Swapping side chains in a minibinder against elongation factor 1-beta

The target was elongation factor 1-beta from Methanomassiliicoccales: MGTVAATYSLMPEDTEFDFQALIAQLPSLVPANVKVAKAEIKPLAFGLKKLETAFVMEDAPGLVDKLEEALRAVPGIQNVETEQVSLL

The starting minibinder had the sequence: GPPLPLPNEPIKDEDGNIVAESFRFDPKEVEYLFARSRGKAELIRRLAEKEYERAVEELRKVKASEKIIRLVEKRYRAFLKRLEELENQ

Co-folded model of the target and the binder:
């Protein structure tokens, strides 16, 4: 039974997306046993921005899938890229 | 062409003038970049084109939607259009 770290890039539908509001919502948005380890707004290109996120959770069946479903359901986010999912 | 600078390094022309402070050209900063480069629009255009190609390549590797790729393209074209307007003043 290990600990899972998962890192995602969240890409917006447009330049007006409010990433600060999303960061504030992350603790309530993610499944109950998932902790937010990082949420940083990073430049993407030509003034567009993305959100780099990292989460820590126990290695439990389906928990990563539930996290990813929650992230993909965020209104105004058009792409959720899995950067890495690792057992720690 | 000359090698691209490392991330977070200023981009300089042959005379040592800073022409870009980051690799992610923002259309809102075209006037600043043009002034700092002393009007070296061709250098700025070449660097912006390389940044555009890098950004699209990265987005396609992660299978980003065509909508975000078109948004990046739209902003790249806006950058180039503003640069051309300044060049023709």
């Amino acid at each position: 039974m290990g600990t899972v770290a998962a890192t995602y890039s969240l890409m917006p539908e447009d330049t007006e997306f409010d990433f600060q509001a999303l960061i504030a919502q992350l603790p309530s948005l993610v499944p109950a046993n998932v902790k937010v380890a990082k949420a940083e707004i990073k430049p993407l290109a030509f003034g567009l921005k993305k959100l780099e996120t990292a989460f820590v959770m126990e290695d439990a069946p389906g928990l990563v899938d539930k996290l990813e479903e929650a992230l993909r359901a965020v209104p105004g986010i058009q792409n959720v890229e899995t950067e890495q999912v690792s057992l720690l | 062409g000359p090698p691209l600078p490392l991330p977070n390094e200023p981009i300089k022309d042959e005379d040592g003038n800073i022409v870009a402070e980051s690799f992610r050209f923002d259309p809102k900063e075209v006037e600043y970049l043009f002034a700092r480069s002393r009007g070296k629009a061709e250098l700025i255009r070449r660097l912006a084109e390389k940044e555009y190609e890098r950004a699209v390549e990265e987005l396609r590797k992660v299978k980003a939607s065509e909508k975000i790729i078109r948004l990046v393209e739209k902003r790249y074209r806006a950058f180039l259009k503003r640069l051309e307007e300044l060049e023709n003043q």

All structures and effects on binding were computed, not measured.

Round 1 put aspartate in place of Ala64, in a binder loop. The alanine's contacts were unknown, since the starting design could not be placed reliably on the target. Computed against that design, the swap was strongly positive for binding, and the variant became the working design. Asp64 made a backbone hydrogen bond to the target's Asn79. Alanine has the same backbone, so aspartate may have helped indirectly, by steadying the loop.

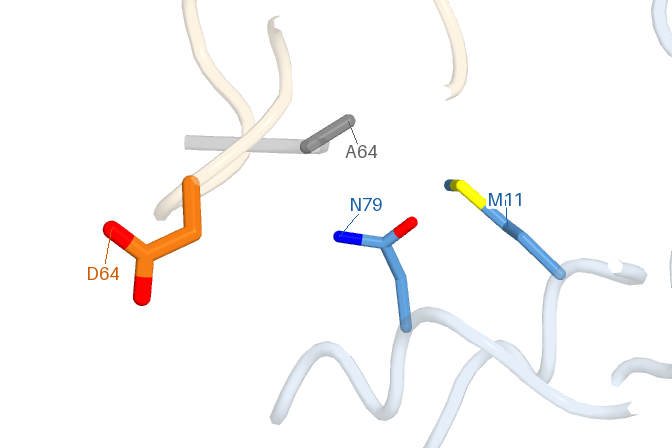
Aspartate (orange) in place of Ala64 (gray), with target residues Met11 and Asn79 (blue). Each close-up shows one of several predicted models, with close polar atoms joined by dashes; the description keeps to bonds found in a majority of the models.

Round 2 put glutamate in place of Asn8, valine in place of Phe23, serine in place of Ala48 and arginine in place of Tyr52. Among the loop residues, Asn8 had no stable contact and Phe23 lay against the target's Pro43. In helix 2, Ala48 grazed the target's Phe46 and Tyr52 rested on it. Together the swaps were predicted to be highly detrimental to binding. No new residue held a contact, the binder shifted, and its Val62 left the target's Met11. Losing the aromatic rings was a plausible cause, though neither swap was tested alone.

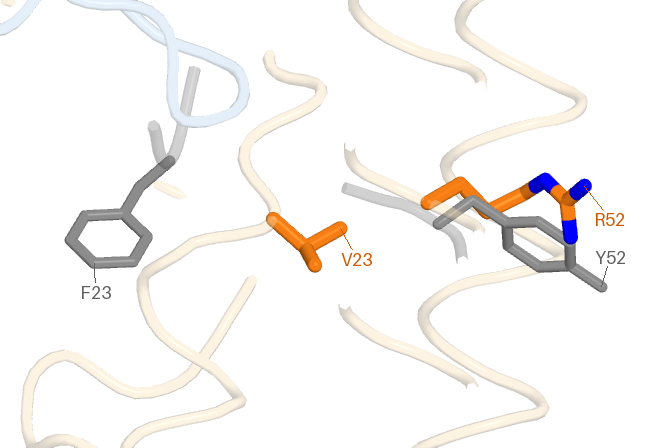
Valine in place of Phe23 and arginine in place of Tyr52, with the earlier binder superimposed on the variant's pose.

Round 3 put phenylalanine in place of Tyr52 and glutamine in place of Leu59 in helix 2, with arginine in place of Leu71 and proline in place of Val72 in helix 3. On the target, the first had touched Phe46, the second Met11, the third Asp14 and Leu48, and the fourth Ala45 and Phe46. The swaps left a much weaker predicted binder, with no dependable placement. Proline may have disrupted its helix, and the polar replacements for leucine may have spoiled nonpolar packing.

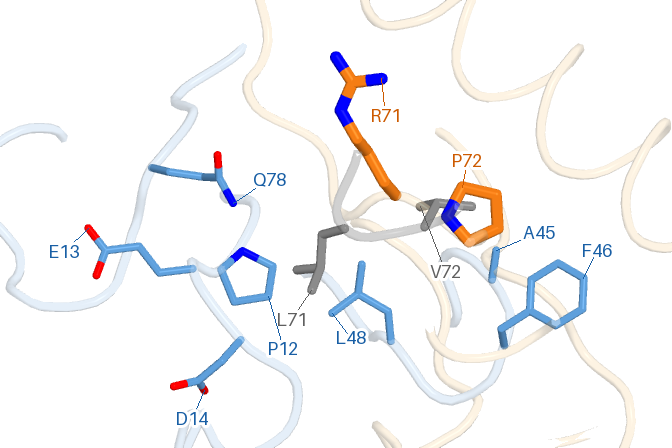
Arginine in place of Leu71 and proline in place of Val72, overlaid on the earlier pose near target Asp14, Ala45, Phe46 and Leu48.

Round 4 tried serine in place of Glu51, a helix 2 residue lying against the target's Phe46. Compared with the working design, the computed outcome was strongly negative for binding. No reliable complex emerged. Glutamate's methylene groups can pack against a ring, and serine was probably too short to do the same.

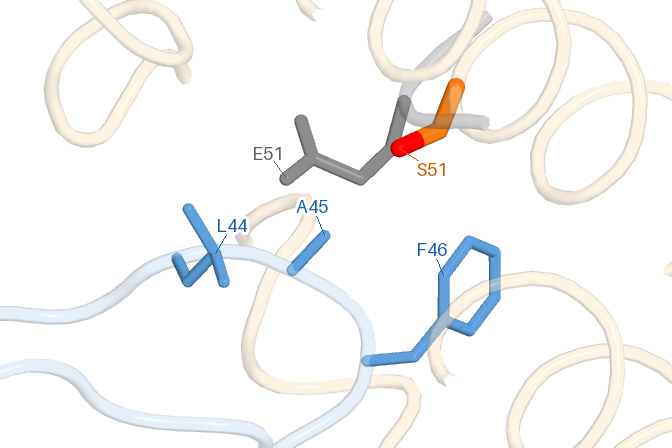
Serine in place of Glu51, with target Leu44, Ala45 and Phe46.

Round 5 put phenylalanine in place of Arg24, a binder loop residue without a lasting target contact. The swap was predicted to be roughly neutral for binding and was not kept. The new ring met the target's Pro43, and the binder's Val72 reached the target's Leu48, but the added packing brought no clear benefit.

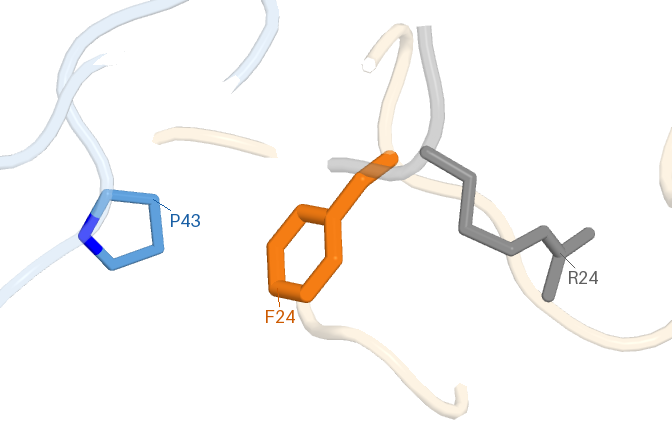
Phenylalanine in place of Arg24, with target Pro43.

Round 6 introduced tyrosine in place of Lys67, which brushed the target's Gln78 from helix 3. This left a far weaker binder in the prediction, and its position on the target became uncertain. So light a contact did not explain the loss, although lysine's charge or flexibility may have mattered.

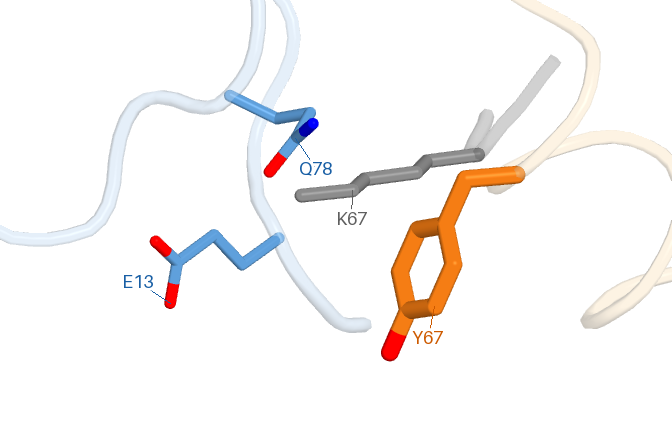
Tyrosine in place of Lys67, with target Glu13 and Gln78.

Round 7 put valine in place of Tyr76, which leaned on the target's Phe46 from helix 3. Against the working design, the swap was computed to be strongly negative for binding. The variant could not be placed with confidence. Valine has neither tyrosine's reach nor its polar tip, and either loss could have contributed.

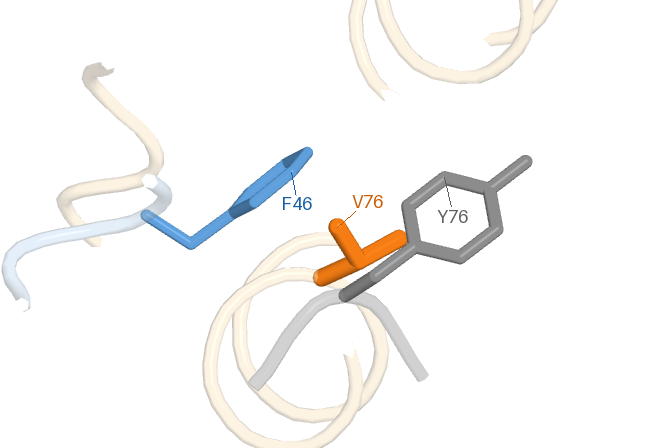
Valine in place of Tyr76, overlaid on the earlier pose near target Phe46.

Round 8 tried histidine in place of Asp26, a binder loop residue resting on the target's Gly47. Applied to this binder, the swap was predicted to be detrimental to binding. Histidine still touched Gly47, but the binder's Val72 lost the target's Ala45, suggesting that the larger side chain disturbed the fit elsewhere.

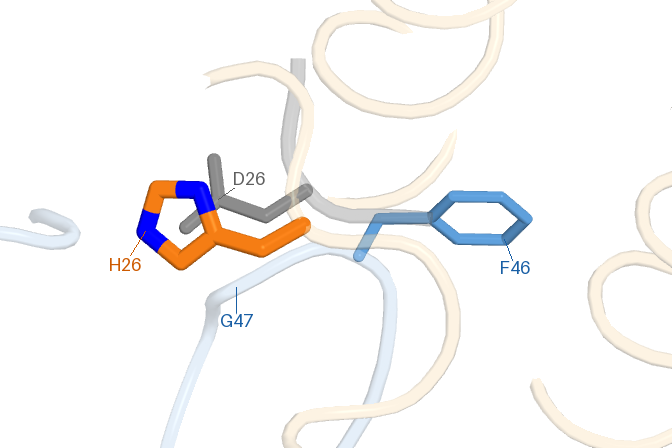
Histidine in place of Asp26, with target Phe46 and Gly47.

Round 9 combined proline in place of Arg36, leucine in place of Ile68, alanine in place of Val72 and phenylalanine in place of Tyr76. Arg36, in helix 1, had no regular partner on the target. In helix 3, Ile68 sat against the target's Met11, Leu44 and Gln78, with a backbone hydrogen bond to Gln78. Val72 touched the target's Ala45 and shared its Phe46 with Tyr76. The set left a much weaker predicted binder with no trustworthy pose. A distorted helix 1 or poorer packing along helix 3 could have been responsible.

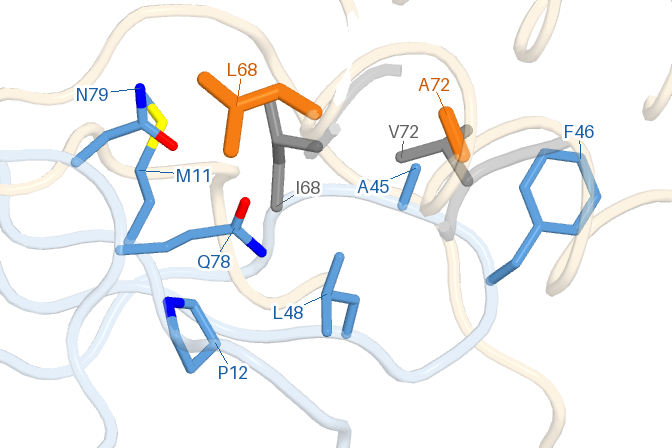
Leucine in place of Ile68 and alanine in place of Val72, overlaid on the earlier pose near target Met11, Ala45, Phe46 and Gln78.

Round 10 isolated phenylalanine in place of Tyr76, removing only a hydroxyl from this neighbor of the target's Phe46. Relative to the working design, the computed effect on binding was strongly negative. The ring still lay on Phe46, and the binder's Ala48 now packed there too, so the contacts did not account for the drop. The polar tip apparently mattered, although it had shown no hydrogen bond to the target.

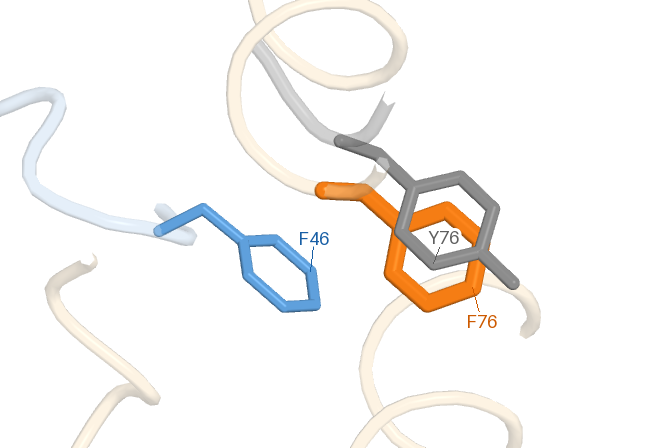
Phenylalanine in place of Tyr76, with target Phe46.

Round 11 put aspartate in place of Pro27, isoleucine in place of Glu51, tryptophan in place of Ile68 and threonine in place of Arg75. The loop residue Pro27 skimmed the target's Phe46, Glu51 pressed against it, and Ile68 met the target's Met11, Leu44 and Gln78. Arg75, in helix 3, lay along the target's Thr15 and Phe46 and hydrogen-bonded to the latter's backbone. The combination was predicted to be very harmful to binding, and no reliable pose remained. Tryptophan may have been too bulky, or threonine too short to keep arginine's bond.

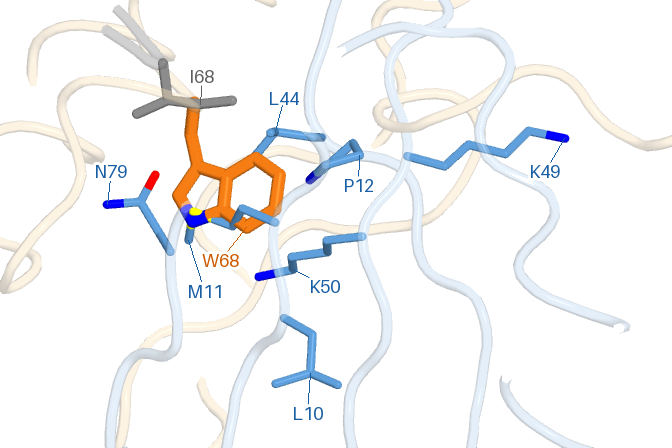
Tryptophan in place of Ile68, overlaid on the earlier pose near target Met11, Pro12, Leu44 and Asn79.

Round 12 brought methionine in place of Phe23, tryptophan in place of Phe25 and glutamate in place of both Val72 and Tyr76. Phe23 had touched the target's Pro43, while the others surrounded its Phe46, with Val72 also meeting its Ala45. These swaps left a binder expected to be far weaker, whose placement was unresolved. Putting carboxylates beside a nonpolar ring was one likely cost, inseparable here from the loop changes.

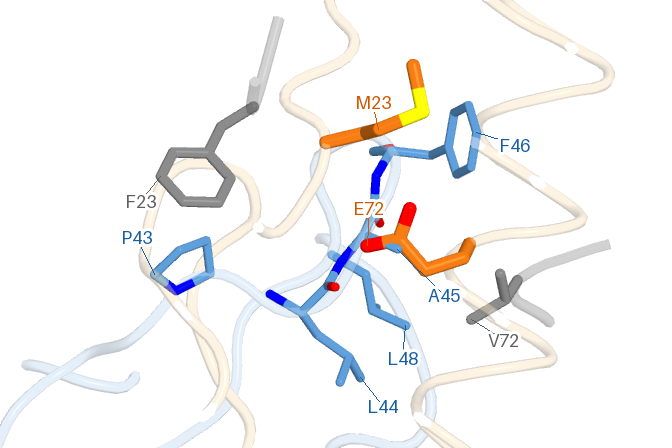
Methionine in place of Phe23 and glutamate in place of Val72, overlaid on the earlier pose near target Pro43, Ala45 and Phe46.

Round 13 put phenylalanine in place of Arg24, glutamate in place of Lys28, valine in place of Leu33 and lysine in place of Tyr76. Arg24 in the loop and Leu33 in helix 1 had no persistent target contacts, the loop's Lys28 grazed the target's Glu16, and Tyr76 rested on the target's Phe46. Computed against the working design, the outcome was positive for binding, and all four swaps joined Asp64 in a new working design.

Of the new residues, only Lys76 touched the target steadily, lying against Phe46. Like tyrosine, lysine has a long nonpolar stretch ending in a hydrogen-bond donor, which may explain why it was accommodated. No single swap could be credited, however, and Phe24 alone had made little difference.

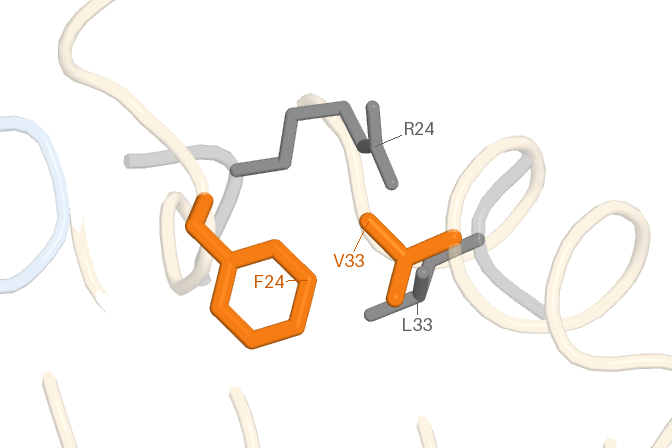
Phenylalanine in place of Arg24 and valine in place of Leu33, with no target residue near enough to show.

Round 14 tried leucine in place of the binder's Ala48, which lightly touched the target's Phe46 from helix 2. The swap was predicted to be detrimental to binding. Both the leucine and the binder's Phe79 now packed against Phe46, but Asp26 lost the target's Gly47 and Val72 lost the target's Ala45. Extra bulk beside the ring probably displaced the contacts flanking it.

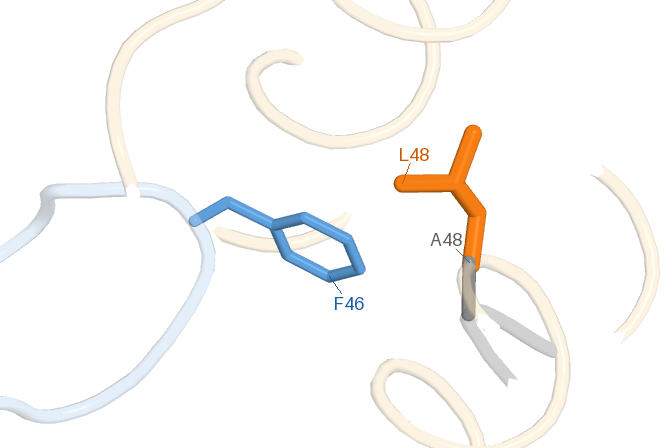
Leucine in place of Ala48, with target Phe46.

Round 15 put methionine in place of Ser22, arginine in place of Glu31, leucine in place of Ile68 and alanine in place of Val72. Ser22 in the loop and Glu31 in helix 1 lacked stable target contacts. In this working design, Ile68 met the target's Leu44 and Gln78, and Val72 the target's Ala45 and Phe46. The swaps left a much weaker predicted binder.

Leu68 touched the target's Met11, Gln78 and Asn79 but lost Leu44 and the backbone bond to Gln78, while Ala72 only brushed the target's Phe46 and Leu48. Elsewhere in the binder, Leu59 left Met11, Lys67 settled against Gln78, and Phe24 gained a backbone bond to Phe46. Those gains may have been outweighed by a poorer fit at positions 68 and 72.

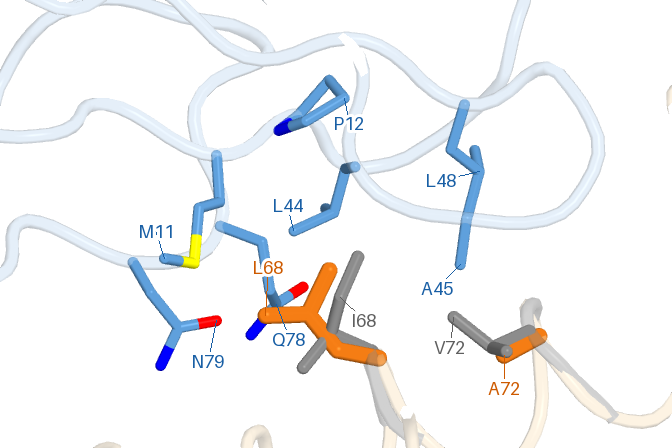
Leucine in place of Ile68 and alanine in place of Val72, with target Met11, Leu44, Ala45, Leu48 and Gln78.

Round 16 combined valine in place of Pro27, glutamine in place of both Lys67 and Ile68, and leucine in place of Val72. Pro27 and Lys67 had skimmed the target's Phe46 and Gln78, respectively. Ile68 had rested on the target's Leu44 and Gln78, and Val72 on its Ala45 and Phe46. Against the working design, the computed outcome was strongly negative for binding.

Val27 held no contact, and Gln67 still skimmed Gln78. Gln68 hydrogen-bonded to the target's Asn79 and Pro12 backbone and touched its Leu48 and Gln78, but lost Leu44 and the backbone bond to Gln78. Leu72 kept valine's partners and added Leu48. The binder's Glu51, Arg54 and Phe79 gained contacts, whereas its Val62 and Arg75 lost the target's Met11 and Leu48, respectively. Burying a polar amide may have cost more than the new bonds repaid, though that swap was not isolated.

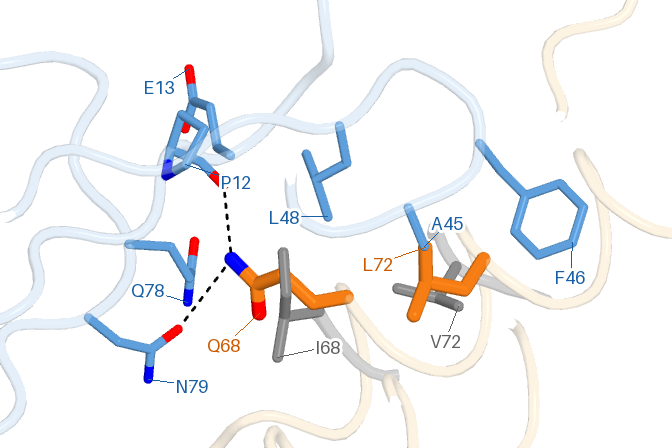
Glutamine in place of Ile68 and leucine in place of Val72, with target Pro12, Phe46, Leu48, Gln78 and Asn79.

The best design overall came from round 13, carried Phe24, Glu28, Val33, Asp64 and Lys76, and was predicted to bind far better than the start, with a confidently modelled interface: GPPLPLPNEPIKDEDGNIVAESFFFDPEEVEYVFARSRGKAELIRRLAEKEYERAVEELRKVKDSEKIIRLVEKRKRAFLKRLEELENQ

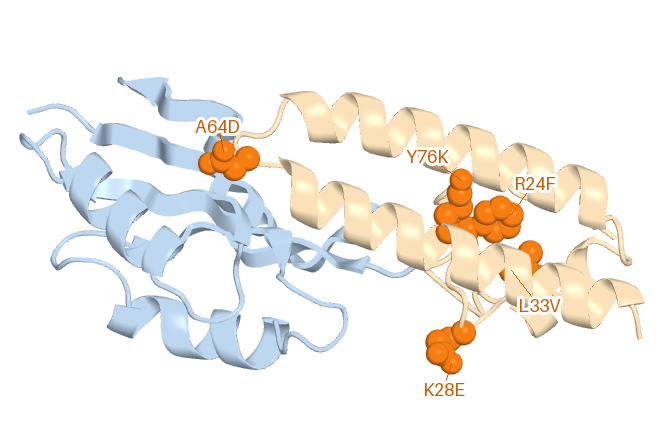
The final complex, with the target pale blue, the binder pale orange and side chains that differ from the start as orange spheres.

The predictions favored a binder that enclosed the target's Phe46 with aromatic rings at positions 25 and 52, valine at 72, and long, polar-tipped side chains in Glu51, Arg75 and Lys76. Arg75 also bonded to the Phe46 backbone, and the compact Asp26 lay against the target's Gly47. Along the target's strands, they favored aliphatic binder residues: Leu59 and Val62 on Met11, Ile68 on Leu44, and Leu71 on Leu48. Backbone hydrogen bonds tied the binder's Lys63 and Asp64 to the target's Asn79, and Ile68 to its Gln78, and aspartate at 64 gave the clearest single gain.

The predictions disfavored serine at binder position 51, valine or phenylalanine at 76, and the bulkier residues tried at 26, 48 and 67. Every combination that replaced Ile68 or Val72 also fared much worse, though neither was changed alone. On the whole, they favored preserving this fit over adding contacts.